Nanobody swaps against a pleckstrin homology domain protein

The nanobody covers a surface of strands, loops and a short stretch of helix, where lysines and arginines lie among nonpolar side chains. This surface belongs to pleckstrin homology domain-containing family S member 1-like isoform X1, from Misgurnus anguillicaudatus.

Target sequence: MCSKNAAANVEEMHTGFLYKSPPAVLRKNRISWKRRLFVLVKTSDSNFELRYYRNNKKKTLIKSIDVSSITELDCPKNDPFIEWICKAFKCTPSSVLFMKAENPKNKVQREYFFIGETSLEADGWFNALLQVRKTQQKT

Starting nanobody: QVQLVESGGGLVQSGDSLRLSCTASGRTSLINIYGWYRQAPGKRRELVADIYGDSDPYYADSVKGRFTISRDNTKDTVYLQMNSLKPEDTAVYYCNAGNEEYDLEYWGKGTQVTVSS

Modelled complex:
Amino acid sequence: MCSKNAAANVEEMHTGFLYKSPPAVLRKNRISWKRRLFVLVKTSDSNFELRYYRNNKKKTLIKSIDVSSITELDCPKNDPFIEWICKAFKCTPSSVLFMKAENPKNKVQREYFFIGETSLEADGWFNALLQVRKTQQKT
Amino acid sequence: QVQLVESGGGLVQSGDSLRLSCTASGRTSLINIYGWYRQAPGKRRELVADIYGDSDPYYADSVKGRFTISRDNTKDTVYLQMNSLKPEDTAVYYCNAGNEEYDLEYWGKGTQVTVSS
Repeated sequence: MCSKNAAANVEEMHTGFLYKSPPAVLRKNRISWKRRLFVLVKTSDSNFELRYYRNNKKKTLIKSIDVSSITELDCPKNDPFIEWICKAFKCTPSSVLFMKAENPKNKVQREYFFIGETSLEADGWFNALLQVRKTQQKT
Repeated sequence: QVQLVESGGGLVQSGDSLRLSCTASGRTSLINIYGWYRQAPGKRRELVADIYGDSDPYYADSVKGRFTISRDNTKDTVYLQMNSLKPEDTAVYYCNAGNEEYDLEYWGKGTQVTVSS
């Protein structure tokens, strides 16, 4: 779609629902995985943010992750935890993404596992994040 | 660490009211979301209501107009007022709290609510 969102001064690059992992101690607690609306936005010529929101009706922002804080982006295959994810969510490894990002407020690295509803959705997210991350790194 | 302790559950009849309380203790200064979840037998745990920062509370459609979540400004206590209870509200109710910015999440052990017809 060529039109910009009327509600924001930012350009939306990608949007969709993903399950995201909870804090590490709760990783094997299925109920702590949260389904969130994710939006990848361009905030300036060279800055991008990955945002995720509560409830679609109100679209309350939970967190905004500066793409420059992403230190690792991967499609994990040989991690035993992926077997647990696939059993718990009845999905394939190709539906899972891994991301590591530094929290700017406390400088702690957080590991995210994301689960798309399909491998196609996961591939779409991986490619979108990879492309904007490469763009941001060149600047 | 944060500990969450629920209270106020019990056995009531359809149409009755109950008030649940959840008190947080420990390093609570970073908590910016409190929520109530419930799990009925054989079902997945579901979000009932939460308070996030200064935003309006969120409610699941099944409880809107009947349940009210609130927080005591001076205490680390969150409440769930449950009015016009139905048998379908029968579940274990869990307090949840955390802060997504700091990757924090805590759960209580739950309190049983049983609504008979």

All structures and binding changes here are computed predictions rather than measurements. Residues are numbered sequentially along each chain, not by an antibody scheme. Each design is made from and compared with the baseline, the best design so far.

1. Problem: What does E100->R in the binder's CDR3 do? Solution: It gives a predicted loss. E100 forms salt bridges with target K20, R36 and R110 and a hydrogen bond with target Y52. The variant has no reliable pose, plausibly because arginine brings positive charge into a positive cluster.

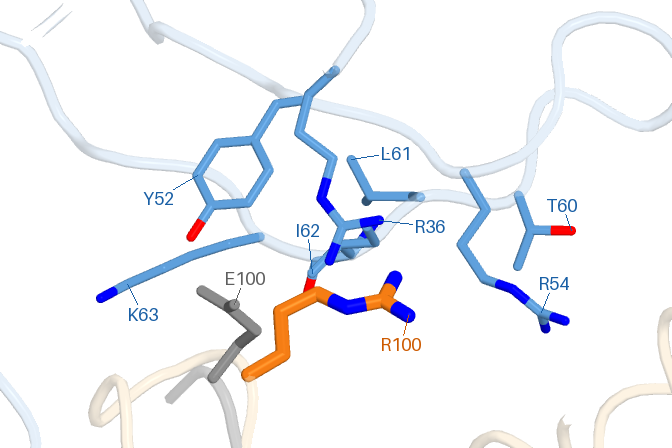
E100->R overlaid on the baseline pose near target R36, Y52 and R54, with the old side chain gray, the new one orange and target residues blue. Only one of the repeated predictions is pictured each time, with dashes for its possible hydrogen bonds; only those that persist from model to model count as bonds in the text.

2. Problem: How does the neighboring swap E101->H fare? Solution: A loss is predicted. Binder E101 packs against target K105 and pairs with its charge, while making a backbone hydrogen bond to target N103. Histidine, mostly neutral, probably forfeits the charge pairing, though its placement is uncertain.

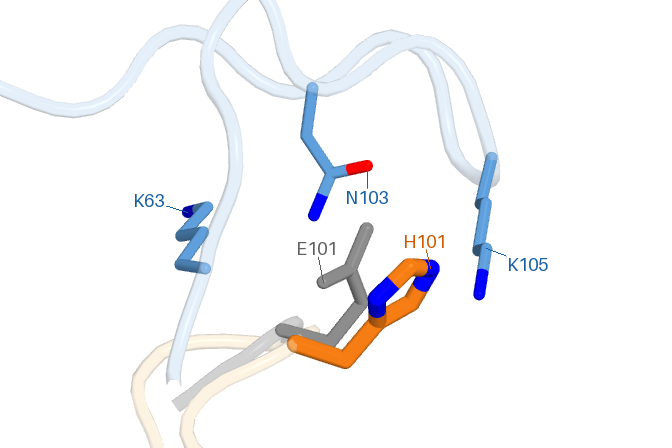
E101->H overlaid on the baseline pose, with target K63, N103 and K105.

3. Problem: What follows from E100->F in CDR3? Solution: The result is a predicted loss, with no dependable pose. Phenylalanine might preserve glutamate's packing against target I62, but cannot form its salt bridges. Together with the arginine result, this suggests that the negative charge matters.

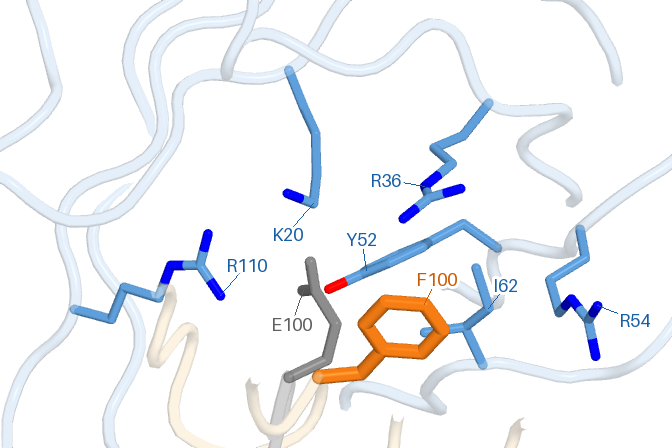
E100->F overlaid on the baseline pose, with target K20, R36, I62 and R110.

4. Problem: What is the effect of D103->S, also in CDR3? Solution: It brings a predicted loss. Binder D103 rests against target P23 and R110 and forms a salt bridge with the latter. The new contacts are uncertain, but serine has no charge to offer that arginine.

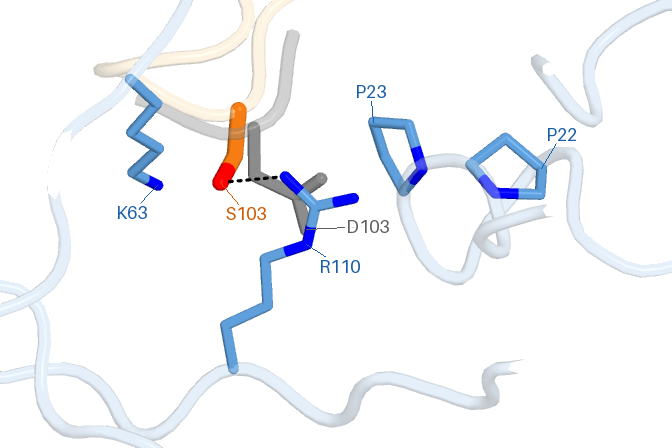
D103->S beside target P22, P23, K63 and R110.

5. Problem: How does Y52->F in the binder's CDR2 compare? Solution: It yields a predicted gain and becomes the baseline. Tyrosine lies against target R54, T60 and I62 and hydrogen-bonds to the I62 backbone. Phenylalanine retains only the R54 and I62 packing, and binder E101 and Y102 stop packing against target K105. These lost contacts do not explain the gain.

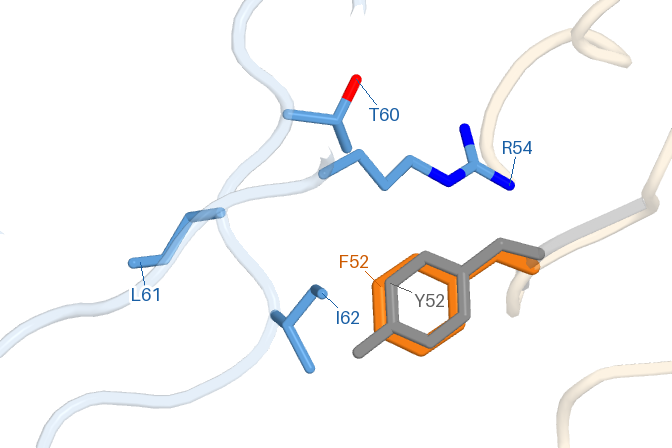
Y52->F beside target R54, T60, L61 and I62.

6. Problem: What happens with D103->Y in CDR3? Solution: This is a predicted loss. Tyrosine keeps the packing against target P23 and R110 but gives up the salt bridge. As with serine, the missing charge is the likely cause.

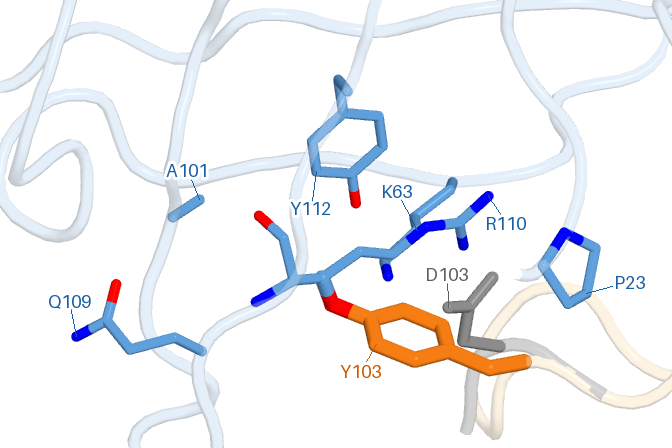
D103->Y with target P23, R110 and Y112.

7. Problem: Where does E105->W in CDR3 lead? Solution: It leads to a large predicted loss. Binder E105 contacts target P23 and L26 and forms a salt bridge with target K34. The variant cannot be placed reliably; tryptophan may be too bulky, or a poor substitute for a polar partner.

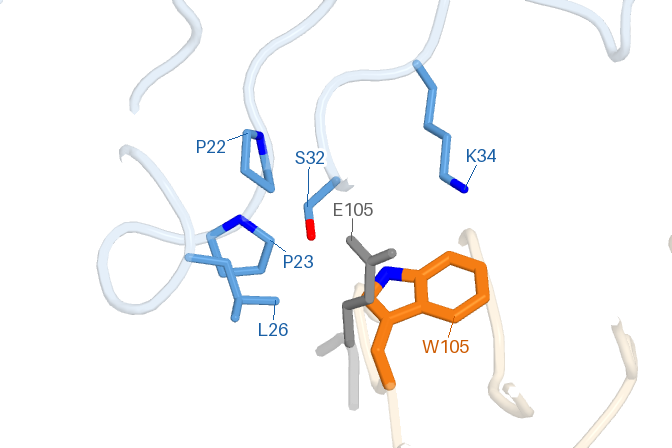
E105->W with target P23, L26, S32 and K34.

8. Problem: What does P57->T in CDR2 change? Solution: A large predicted gain makes this design the baseline. Proline has no stable target contact, and threonine only grazes target R54. However, binder D56 acquires a salt bridge with target R54 and a hydrogen bond with target T60. Removing the rigid proline may let the loop position that neighbor better.

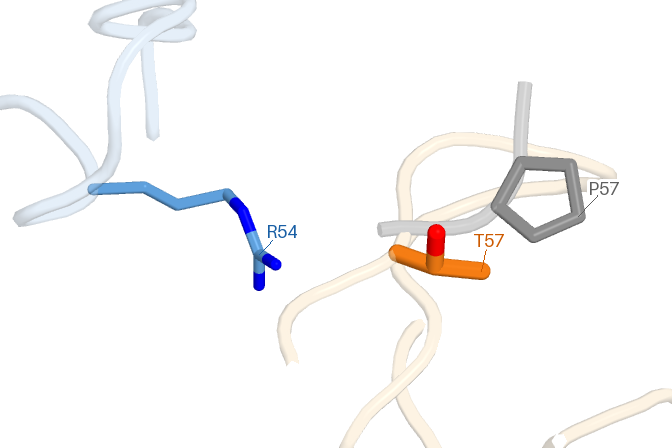
P57->T beside target R54.

9. Problem: How does E105->W fare with binder T57 in place? Solution: A loss is predicted. In this baseline, glutamate touches target P23 and L26 and hydrogen-bonds to target S32, whereas tryptophan finds no lasting contact. The pose shifts, and binder E101 gains packing against target K63. Binder E100 loses its hydrogen bond to target Y52, while binder D103 and W107 lose packing against target R110 and L26, respectively.

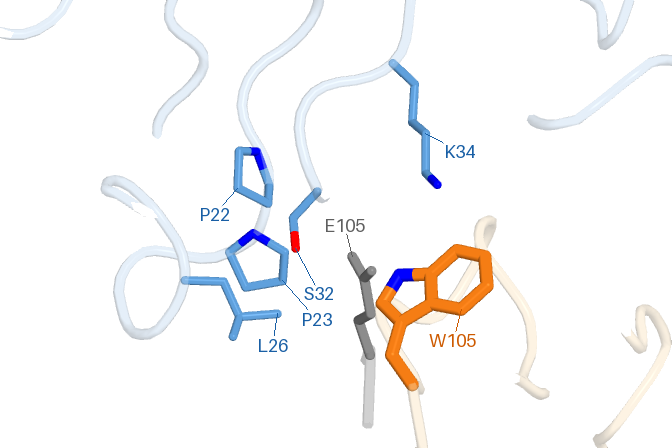
E105->W near target P22, P23, L26 and S32.

10. Problem: What comes of F52->A in CDR2? Solution: The predicted loss is large, and the pose is unresolved. The baseline's ring lies against target R54 and T60, a surface that alanine is probably too small to cover.

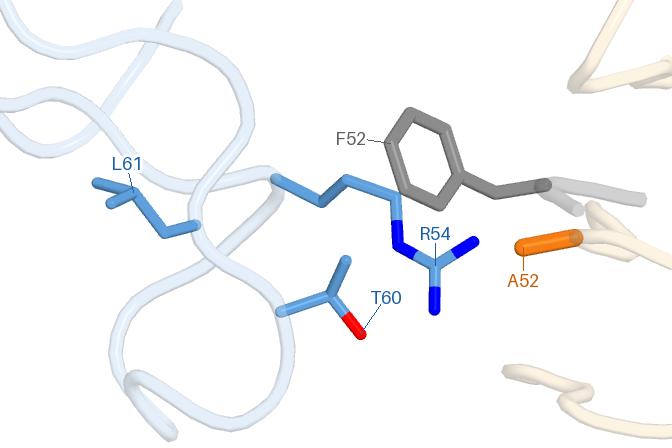
F52->A with target R54, T60 and L61.

11. Problem: What about F52->W? Solution: It produces a predicted loss. Tryptophan keeps the packing against target R54 and T60 and adds target I62, so the contacts alone do not account for the outcome.

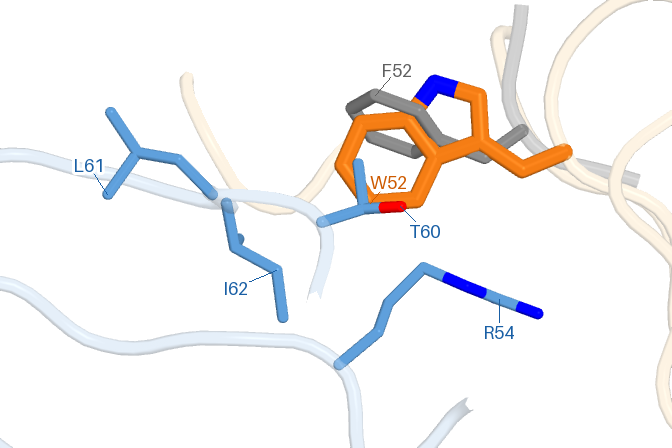
F52->W with target R54, T60, L61 and I62.

12. Problem: How does D56->N in CDR2 turn out? Solution: It causes a large predicted loss. Aspartate forms a salt bridge with target R54 and hydrogen bonds with target N56 and T60. Asparagine keeps the T60 hydrogen bond but has only a backbone hydrogen bond to R54. The two side chains are similar in shape, which points to charge.

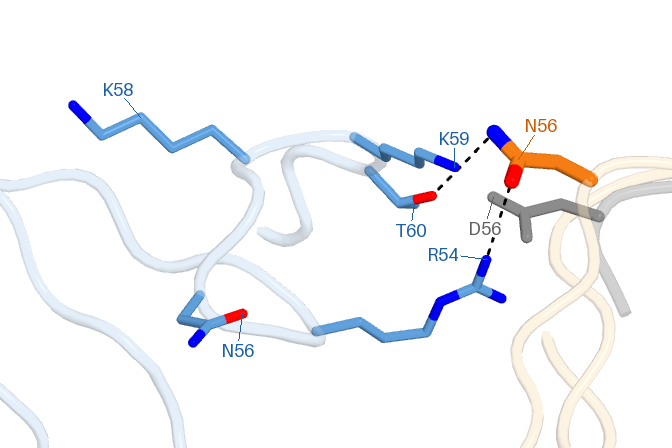
D56->N near target R54, N56, K58 and T60.

13. Problem: What does F52->Q do in CDR2? Solution: A large loss is predicted, and no trustworthy pose emerges. Flexible, polar glutamine presumably cannot replace the flat ring against target R54 and T60.

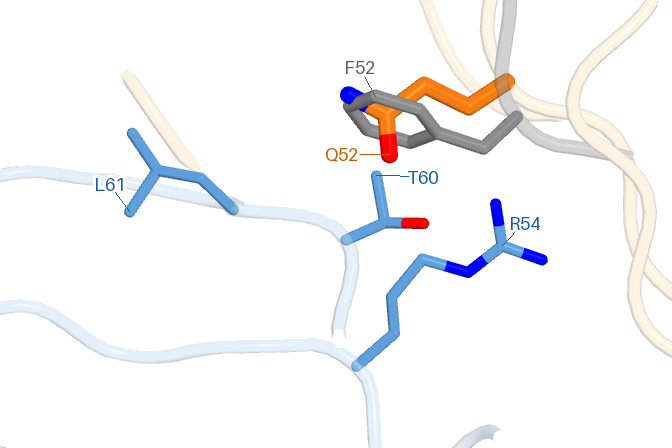
F52->Q with target R54, T60 and L61.

14. Problem: What results from D56->A in CDR2? Solution: The design shows a large predicted loss. Alanine makes only a backbone hydrogen bond to target R54, losing the salt bridge and the bonds to target N56 and T60. Binder E100 gains a salt bridge and a backbone hydrogen bond to target R110, apparently too little to compensate.

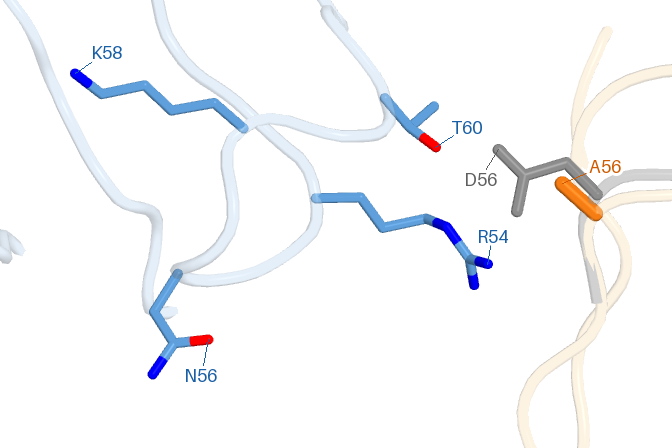
D56->A near target R54, N56, K58 and T60.

15. Problem: How does I33->E in CDR1 compare? Solution: It gives a large predicted gain and is carried forward. Isoleucine only brushes target R54, while glutamate forms a salt bridge with it. Turning a marginal contact into a charge pair probably explains the gain.

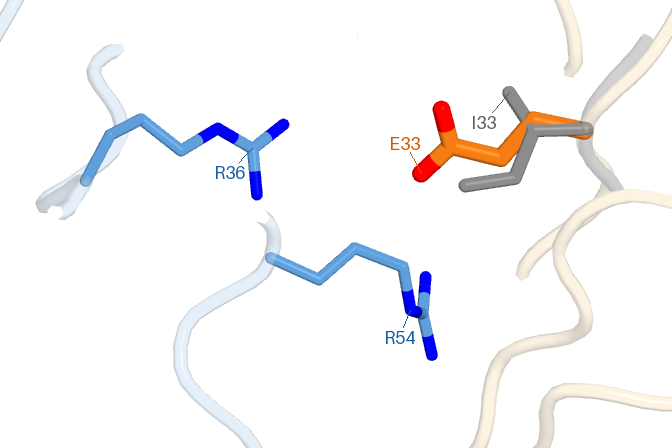
I33->E beside target R36 and R54.

16. Problem: What does F52->Q do with binder E33 present? Solution: The outcome is a large predicted loss. Phenylalanine sits against target R54, T60 and I62, whereas glutamine merely skims target R54, T60 and L61. R54 also loses its salt bridge with binder E33, and its packing and backbone hydrogen bond with binder D56. The ring may therefore help hold this arginine among its partners.

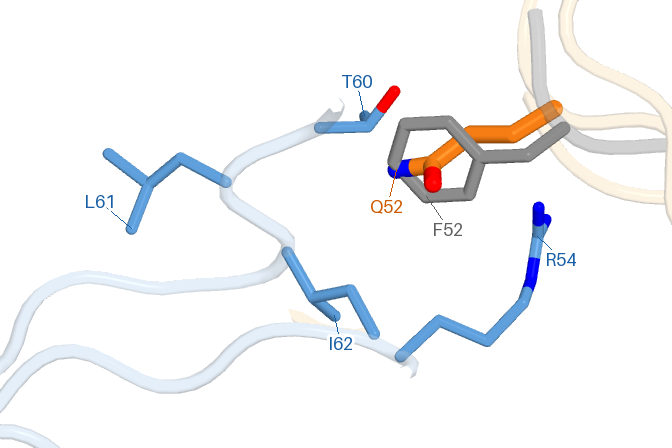
F52->Q with target R54, T60, L61 and I62.

The best overall is design 15, which carries I33->E + Y52->F + P57->T. It shows a large predicted gain over the start, and its interface is modelled with confidence.

Final nanobody: QVQLVESGGGLVQSGDSLRLSCTASGRTSLINEYGWYRQAPGKRRELVADIFGDSDTYYADSVKGRFTISRDNTKDTVYLQMNSLKPEDTAVYYCNAGNEEYDLEYWGKGTQVTVSS

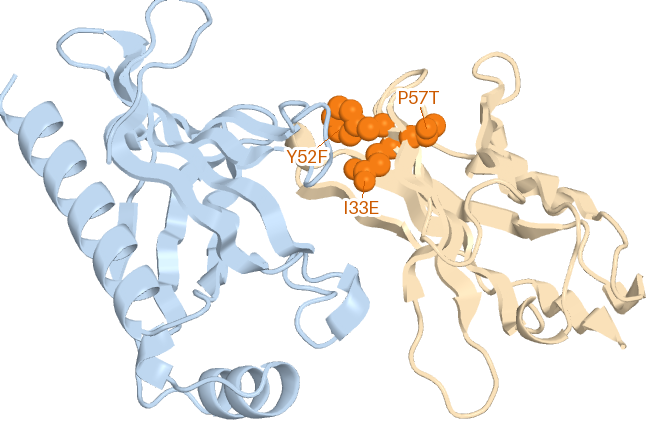
The final complex, with the target pale blue, the binder pale orange and the side chains that differ from the start as orange spheres.

The predictions favor a binder that meets this target's positive charges with well-placed acids. Binder E33, D50 and D56 all form salt bridges with target R54, which also lies against the ring of binder F52. Phenylalanine is the best residue tried at that position, and threonine is favored over proline at binder position 57, probably through its effect on D56.

In CDR3, the predictions favor keeping every acid. In the final model, E100 pairs with target K20 and R36, and D103 with target K63 and R110. E101 makes a backbone hydrogen bond to target N103, and E105 meets target P23, L26 and S32. The binder's framework aromatics Y37 and W107 cover target I31, although they, like D50, are untested.

The swaps to avoid are those that neutralize or reverse the tested acids, including tryptophan at binder position 105, and those that replace the ring at binder position 52 with a small or flexible polar side chain.